Researcher: The target is a MADF domain-containing protein from Papilionoidea: MAKWSEDKTIKFVSEYVVHKCLWNFKNHLYKNKQARHSSYTAIKEAMDIPGLDVNAVITEIKNIRSTYSQEVKKINDSMKSGAGADSIYRPSVKWFDILHDVLRSVNLENRRRVIWYDFFLT

The starting binder is a nanobody of 113 residues: EVQLVESGGGVVQPGGSLRLSCVASRITVSTYSIAWYRQTPGNQRDWLATILSNGNTYYADSVKGRFTVSRDNAKNTVYLQMNSLRPEDTALYYCRDYFENYWGQGTLVTVSS

Backbone model:
Amino acid sequence: MAKWSEDKTIKFVSEYVVHKCLWNFKNHLYKNKQARHSSYTAIKEAMDIPGLDVNAVITEIKNIRSTYSQEVKKINDSMKSGAGADSIYRPSVKWFDILHDVLRSVNLENRRRVIWYDFFLT
Amino acid sequence: EVQLVESGGGVVQPGGSLRLSCVASRITVSTYSIAWYRQTPGNQRDWLATILSNGNTYYADSVKGRFTVSRDNAKNTVYLQMNSLRPEDTALYYCRDYFENYWGQGTLVTVSS
Repeated sequence: MAKWSEDKTIKFVSEYVVHKCLWNFKNHLYKNKQARHSSYTAIKEAMDIPGLDVNAVITEIKNIRSTYSQEVKKINDSMKSGAGADSIYRPSVKWFDILHDVLRSVNLENRRRVIWYDFFLT
Repeated sequence: EVQLVESGGGVVQPGGSLRLSCVASRITVSTYSIAWYRQTPGNQRDWLATILSNGNTYYADSVKGRFTVSRDNAKNTVYLQMNSLRPEDTALYYCRDYFENYWGQGTLVTVSS
């Protein structure tokens, strides 16, 4: 996939987060293939980028989620160093907080270590 | 049911200012990300600005430096302050809730000399 501007990536993440079946394992449609495909199609249509197809949308979601997981790991690793609150890693990708904002309730139930990052941002 | 109601639109000369309001009911604006979009006839809705639950803000390049999103939790309201308005800012403006994907009905801004 060609490299997108920061604004386009923010728009993409913003469209992704409104489709709970694509990321919320507690959503009743999480494993529903038709609902997931409809969500990918909706993202494609909202982005309105020539040549963007559903496969490219799926690939970009995988890239976004992989980057998100790496940023969460950096946060968690920085907490293990014992250097205190001022040295906790802060992600620089602007879309991280948009995705984190919707995932934190799921993260609170399964990945409590990321709660510490949210605490310092409030 | 969740409702988002935009207001504050109107007619203004280029270089002028307007403040839009997005009043929410049945959701708390500080719990979820709220965003502003705008739409011209025949086009998709364009993202403009987002305010996260933690208060951080993000802006599209086309409005950065001219528009400011803010929130008043006591009034359950998100604002869009629009300064240095240009004719290309003429559009129907919407607020959007990112968690439940609700949209308001929009408020019209017309910038013309």

How does it sit?

Modeller: Every structure and outcome here is a prediction, with no binding measurements behind it. Numbering runs sequentially along each chain, not by an antibody scheme.

The nanobody lies against a mostly helical surface. From CDR1 and CDR2, Ser33, Leu52, Ser53 and Tyr58 meet the patch around target Asp97, Ile98 and Asp101. CDR3 covers target Ser14 to Lys20, while framework Gln44, Trp47 and Asp61 touch target Asp48, Ile10 and Asp7, respectively.

Researcher: What happens to the binder with leucine in place of Ser33, phenylalanine in place of Leu52 and isoleucine in place of Phe99?

Modeller: That mutant is strongly disfavored by the calculation. Originally, Ser33 hydrogen-bonds to target Asp101, Leu52 rests against target Asp97 and Ile98, and Phe99 meets target Lys20. The mutant cannot be placed reliably, and no single change can be blamed. The starting design remains the baseline.

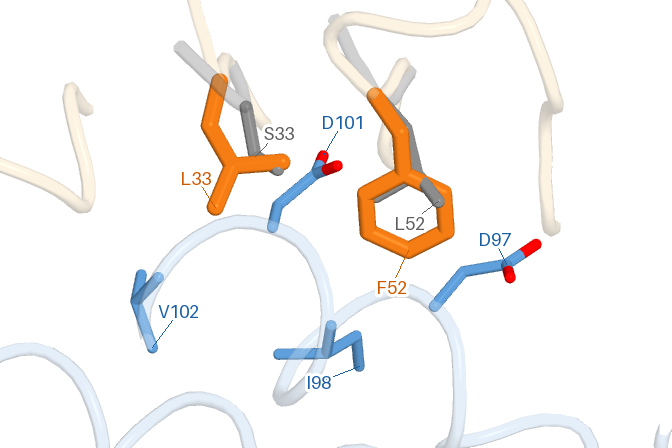
Phenylalanine in place of Leu52 and leucine in place of Ser33 near target Asp97, Ile98 and Asp101, with old side chains gray, new ones orange and target residues blue. Throughout, dashed lines are the polar contacts of just the one model drawn; the description keeps to bonds found in a majority of the models.

Researcher: And aspartate in place of Ser53?

Modeller: The calculation disfavors it heavily. Ser53 hydrogen-bonds to target Asp101 and Arg104, whereas the mutant has no dependable arrangement. Aspartate could suit the arginine, but repulsion from Asp101 plausibly outweighs that.

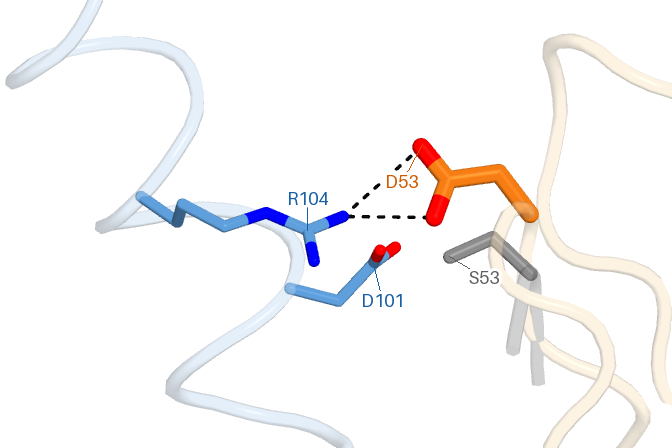
Aspartate in place of Ser53, beside target Asp101 and Arg104.

Researcher: What about asparagine in place of Ser33, phenylalanine in place of Tyr98 and valine in place of Phe99?

Modeller: Together they are strongly disfavored, and the binder's position becomes uncertain. Phenylalanine lacks the hydroxyl with which Tyr98 can bond to target Ser14, but the partners of target Asp101 and Lys20 change too, so the cause is unresolved.

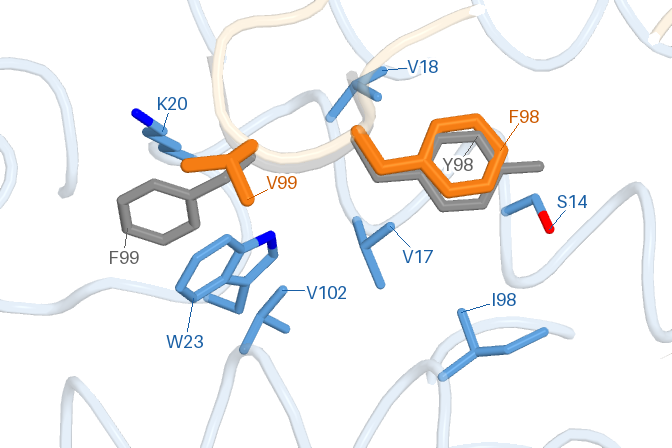
Phenylalanine in place of Tyr98 and valine in place of Phe99, near target Ser14, Val18 and Lys20.

Researcher: Lysine in place of Ser33, alone?

Modeller: It is disfavored by a wide margin. A positive charge might seem to suit target Asp101, yet serine's hydrogen bond gives way to a complex too uncertain to read. The position probably has room only for something small.

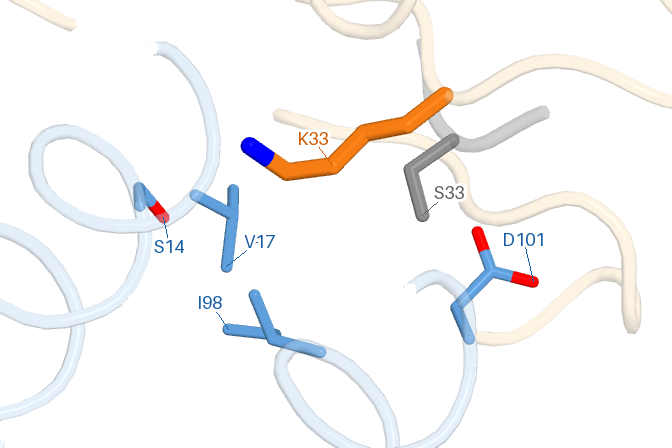
Lysine in place of Ser33, with target Ile98 and Asp101.

Researcher: How does aspartate in place of Tyr98 fare?

Modeller: The calculation strongly disfavors it and finds no trustworthy fit. Besides bonding to target Ser14, Tyr98 lies against target Val17, Val18 and Ile98. A short, charged side chain is presumably poor cover for that nonpolar patch.

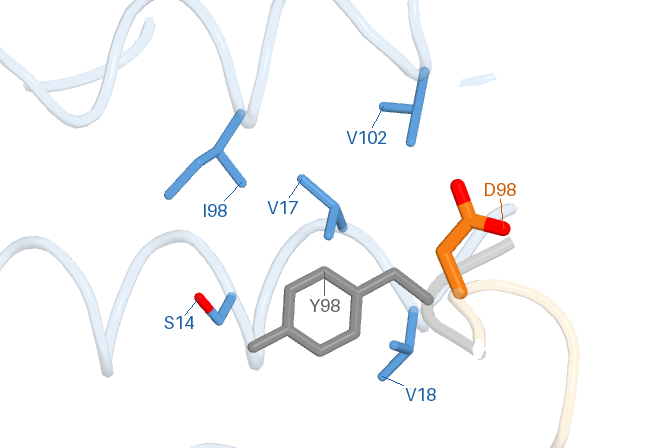
Aspartate in place of Tyr98, overlaid on the baseline pose by target Ser14, Val17, Val18 and Ile98.

Researcher: Take arginine in place of Ser33, glycine in place of Arg96 and lysine in place of Tyr98.

Modeller: This mutant is heavily disfavored, with no settled placement. It removes the arginine that forms a salt bridge with target Glu15, along with the small serine and the tyrosine ring. Any of those losses could matter.

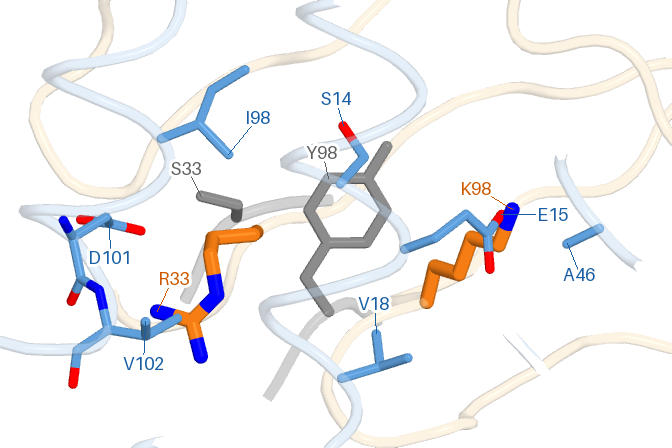
Lysine in place of Tyr98 and arginine in place of Ser33, overlaid on the baseline pose near target Ser14, Val18 and Asp101.

Researcher: Serine in place of Asn56?

Modeller: The calculation is essentially indifferent, so asparagine stays. Asn56 only grazes target Asp97 and serine makes no lasting contact, so there seems little to lose in this baseline.

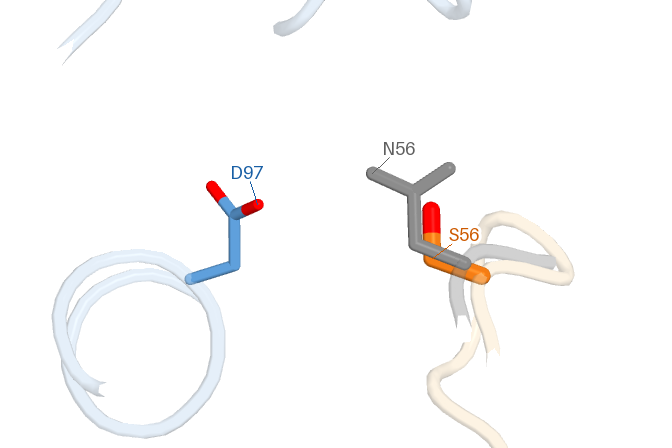
Serine in place of Asn56, with target Asp97.

Researcher: And tyrosine in place of Phe99?

Modeller: It is neither favored nor disfavored, and is not kept. Both rings lean on target Lys20, and both residues hydrogen-bond to it through the backbone. The added hydroxyl apparently contributes little.

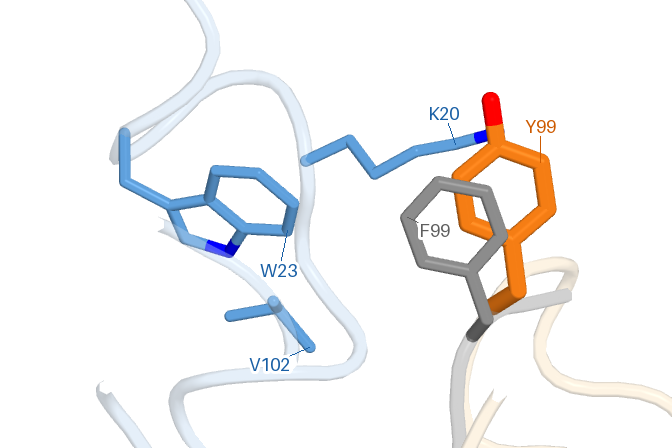
Tyrosine in place of Phe99, near target Lys20 and Trp23.

Researcher: What of tryptophan in place of Asn54, aspartate in place of Tyr58 and serine in place of Arg96?

Modeller: The combination is strongly disfavored and yields no credible pose. Asn54 only brushes target Asp97 and Leu121, but Tyr58 hydrogen-bonds to that aspartate and Arg96 pairs with target Glu15. Added bulk, charge repulsion and a lost salt bridge are all possible causes.

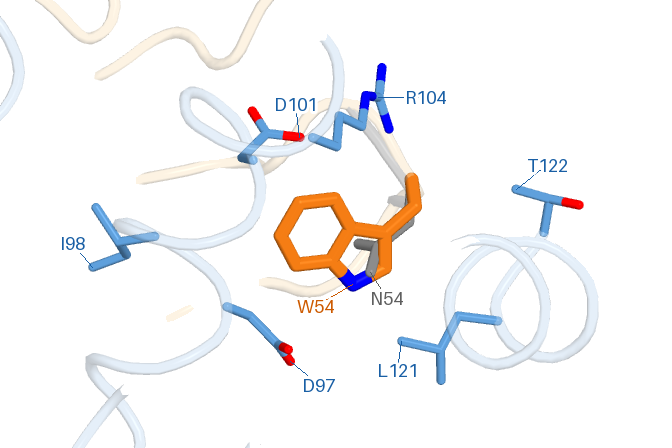
Tryptophan in place of Asn54, overlaid on the baseline pose near target Asp97 and Leu121.

Researcher: Phenylalanine in place of the binder's Asn101?

Modeller: The calculation sharply disfavors it. Asn101 sits against target Val18, which might seem to welcome a hydrophobic partner, yet the mutant cannot be positioned with confidence. The ring may be too large, though the contacts do not settle it.

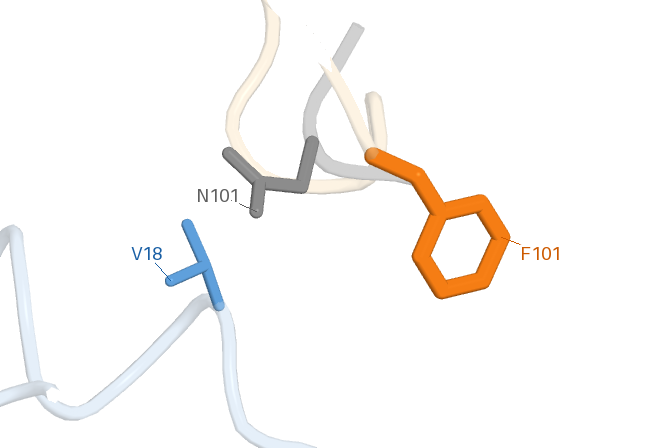
Phenylalanine in place of Asn101, overlaid on the baseline pose beside target Val18.

Researcher: What about isoleucine in place of Leu52?

Modeller: This change is favored by the calculation and enters the baseline. Isoleucine keeps leucine's contacts with target Asp97 and Ile98 and also reaches target Asp101, to which binder Ser53 gains a backbone hydrogen bond. The two side chains are the same size, so branching nearer the backbone seems to fit better.

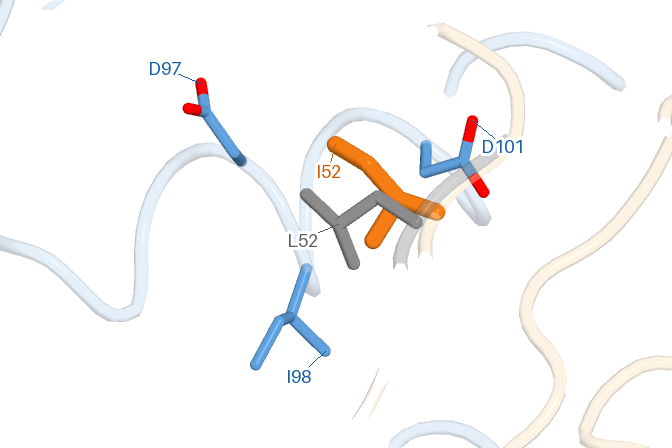
Isoleucine in place of Leu52, with target Asp97, Ile98 and Asp101.

Researcher: On that baseline, aspartate in place of Arg96?

Modeller: It is strongly disfavored. Arginine pairs with target Glu15 and touches target Val18, while aspartate pairs with target Lys20 and the binder shifts. Binder Tyr32 picks up target Ser105, and binder Tyr37 picks up target Ser14 and Val18. However, binder Tyr58 and Asp61 lose their hydrogen bonds to target Asp97 and Asp7. The new salt bridge appears to come at the expense of the wider fit.

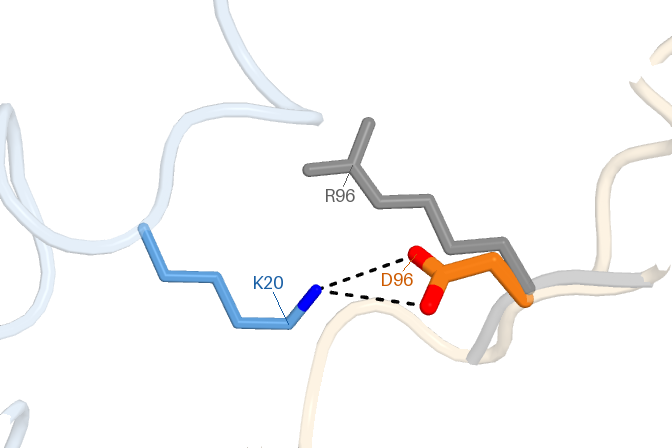
Aspartate in place of Arg96 near target Lys20, with the old binder overlaid on the new pose.

Researcher: Tryptophan in place of Tyr58?

Modeller: The calculation disfavors it. Tryptophan still touches target Asp97 and Ile98 and adds target Lys94, but the hydrogen bond to Asp97 goes, and binder Ile52 loses contact with target Asp101. The larger ring may disturb the neighboring packing.

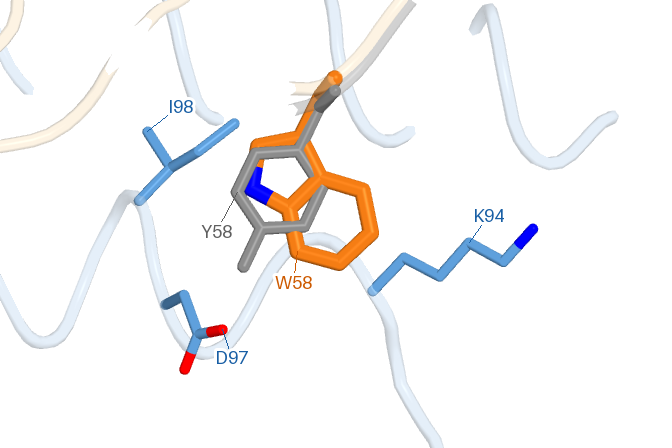
Tryptophan in place of Tyr58, with target Lys94, Asp97 and Ile98.

Researcher: And aspartate in place of Tyr98, now with Ile52 present?

Modeller: Again it is heavily disfavored, with no reliable placement. Ile52 evidently cannot make up for losing tyrosine's contacts with target Ser14, Val17 and Val18.

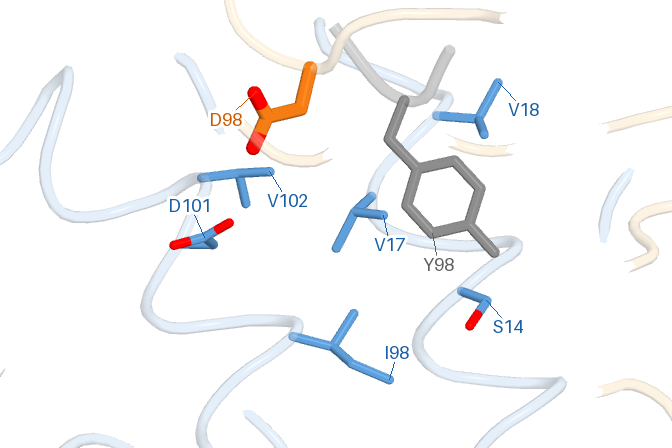
Aspartate in place of Tyr98, near target Ser14, Val17 and Val18.

Researcher: How about glycine in place of Phe99?

Modeller: The outcome is about level, so the baseline stands. The ring's contact with target Lys20 disappears while the backbone hydrogen bond survives, suggesting that the ring is dispensable.

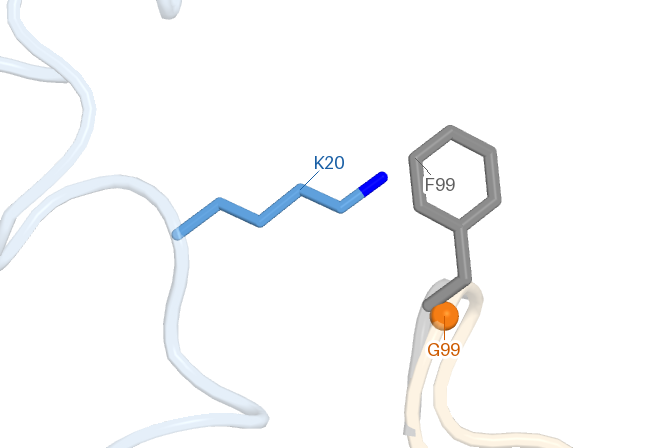
Glycine in place of Phe99, beside target Lys20.

Researcher: Leucine in place of Tyr58?

Modeller: The calculation favors this mutant, which becomes the baseline. Leucine gives up tyrosine's contacts with target Asp97 and nestles against target Lys94 and Ile98, while binder Asn56 takes over hydrogen bonding to Asp97. Set beside tryptophan, this suggests that a smaller hydrophobic residue packs well while letting a neighbor supply the polar contact.

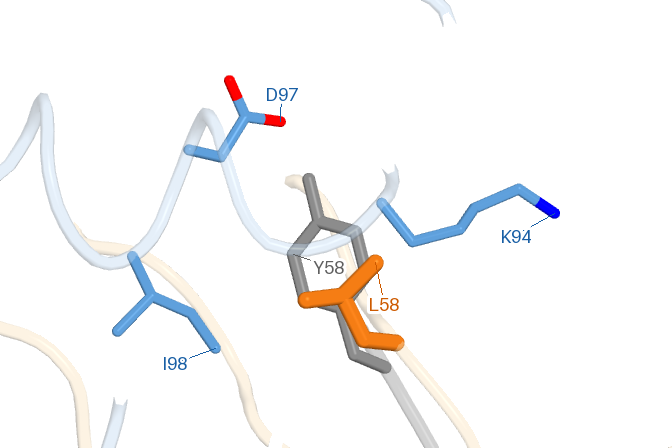
Leucine in place of Tyr58, with target Lys94, Asp97 and Ile98.

Researcher: What about valine in place of Tyr32, methionine in place of Ile34 and asparagine in place of Phe99?

Modeller: The set is favored by the calculation and carried forward. Tyr32 rests on target Val102, whereas valine only skims target Asp101. Neither residue at position 34 holds a target contact. Asn99 keeps the backbone bond to target Lys20 and trades ring packing for another hydrogen bond to it. That may help, but the changes arrive together, so none can take the credit.

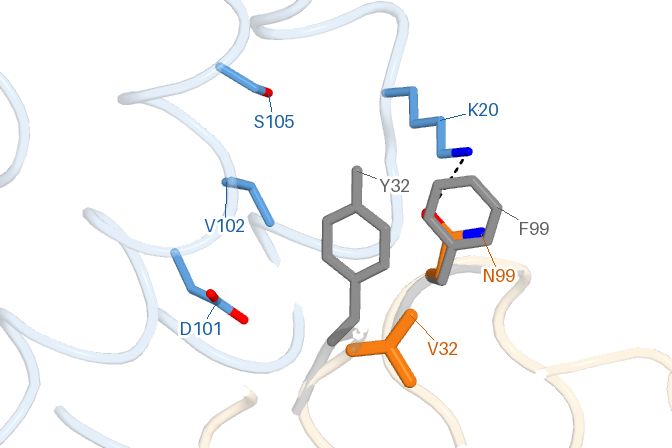
Asparagine in place of Phe99 and valine in place of Tyr32, near target Lys20, Asp101 and Val102.

Researcher: Which design comes out best overall?

Modeller: That last mutant, carrying Val32, Met34, Ile52, Leu58 and Asn99. It is strongly favored over the start, and its interface is predicted with confidence.

Its sequence is: EVQLVESGGGVVQPGGSLRLSCVASRITVSTVSMAWYRQTPGNQRDWLATIISNGNTLYADSVKGRFTVSRDNAKNTVYLQMNSLRPEDTALYYCRDYNENYWGQGTLVTVSS

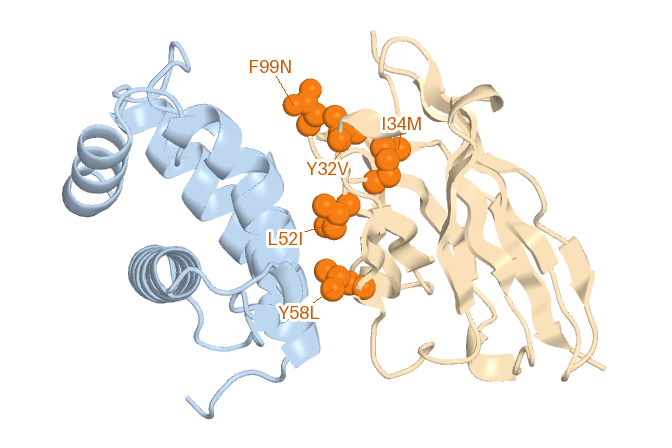
The whole final complex, with the target pale blue, the binder pale orange and side chains that differ from the start as orange spheres.

Researcher: So what does this target want from a binder?

Modeller: Around target Asp97, Ile98 and Asp101, the predictions favor small, neutral hydrogen-bonding residues beside compact hydrophobic ones: binder Ser33, Ser53 and Asn56, with Ile52 and Leu58. Along target Ser14 to Lys20, they favor binder Arg96 opposite Glu15 and Tyr98 across the valines. Binder Glu100 keeps a salt bridge with target Lys20, and Trp47 rests on target Ile10 and Lys11, though neither binder position is varied. Position 99 accepts quite different side chains, with its backbone bond preserved.

The predictions argue against aspartate at binder positions 53, 96 and 98, lysine at 33, tryptophan at 58 and phenylalanine at 101. Matching a nearby charge or hydrophobic patch appears not to be enough unless the side chain also fits the space.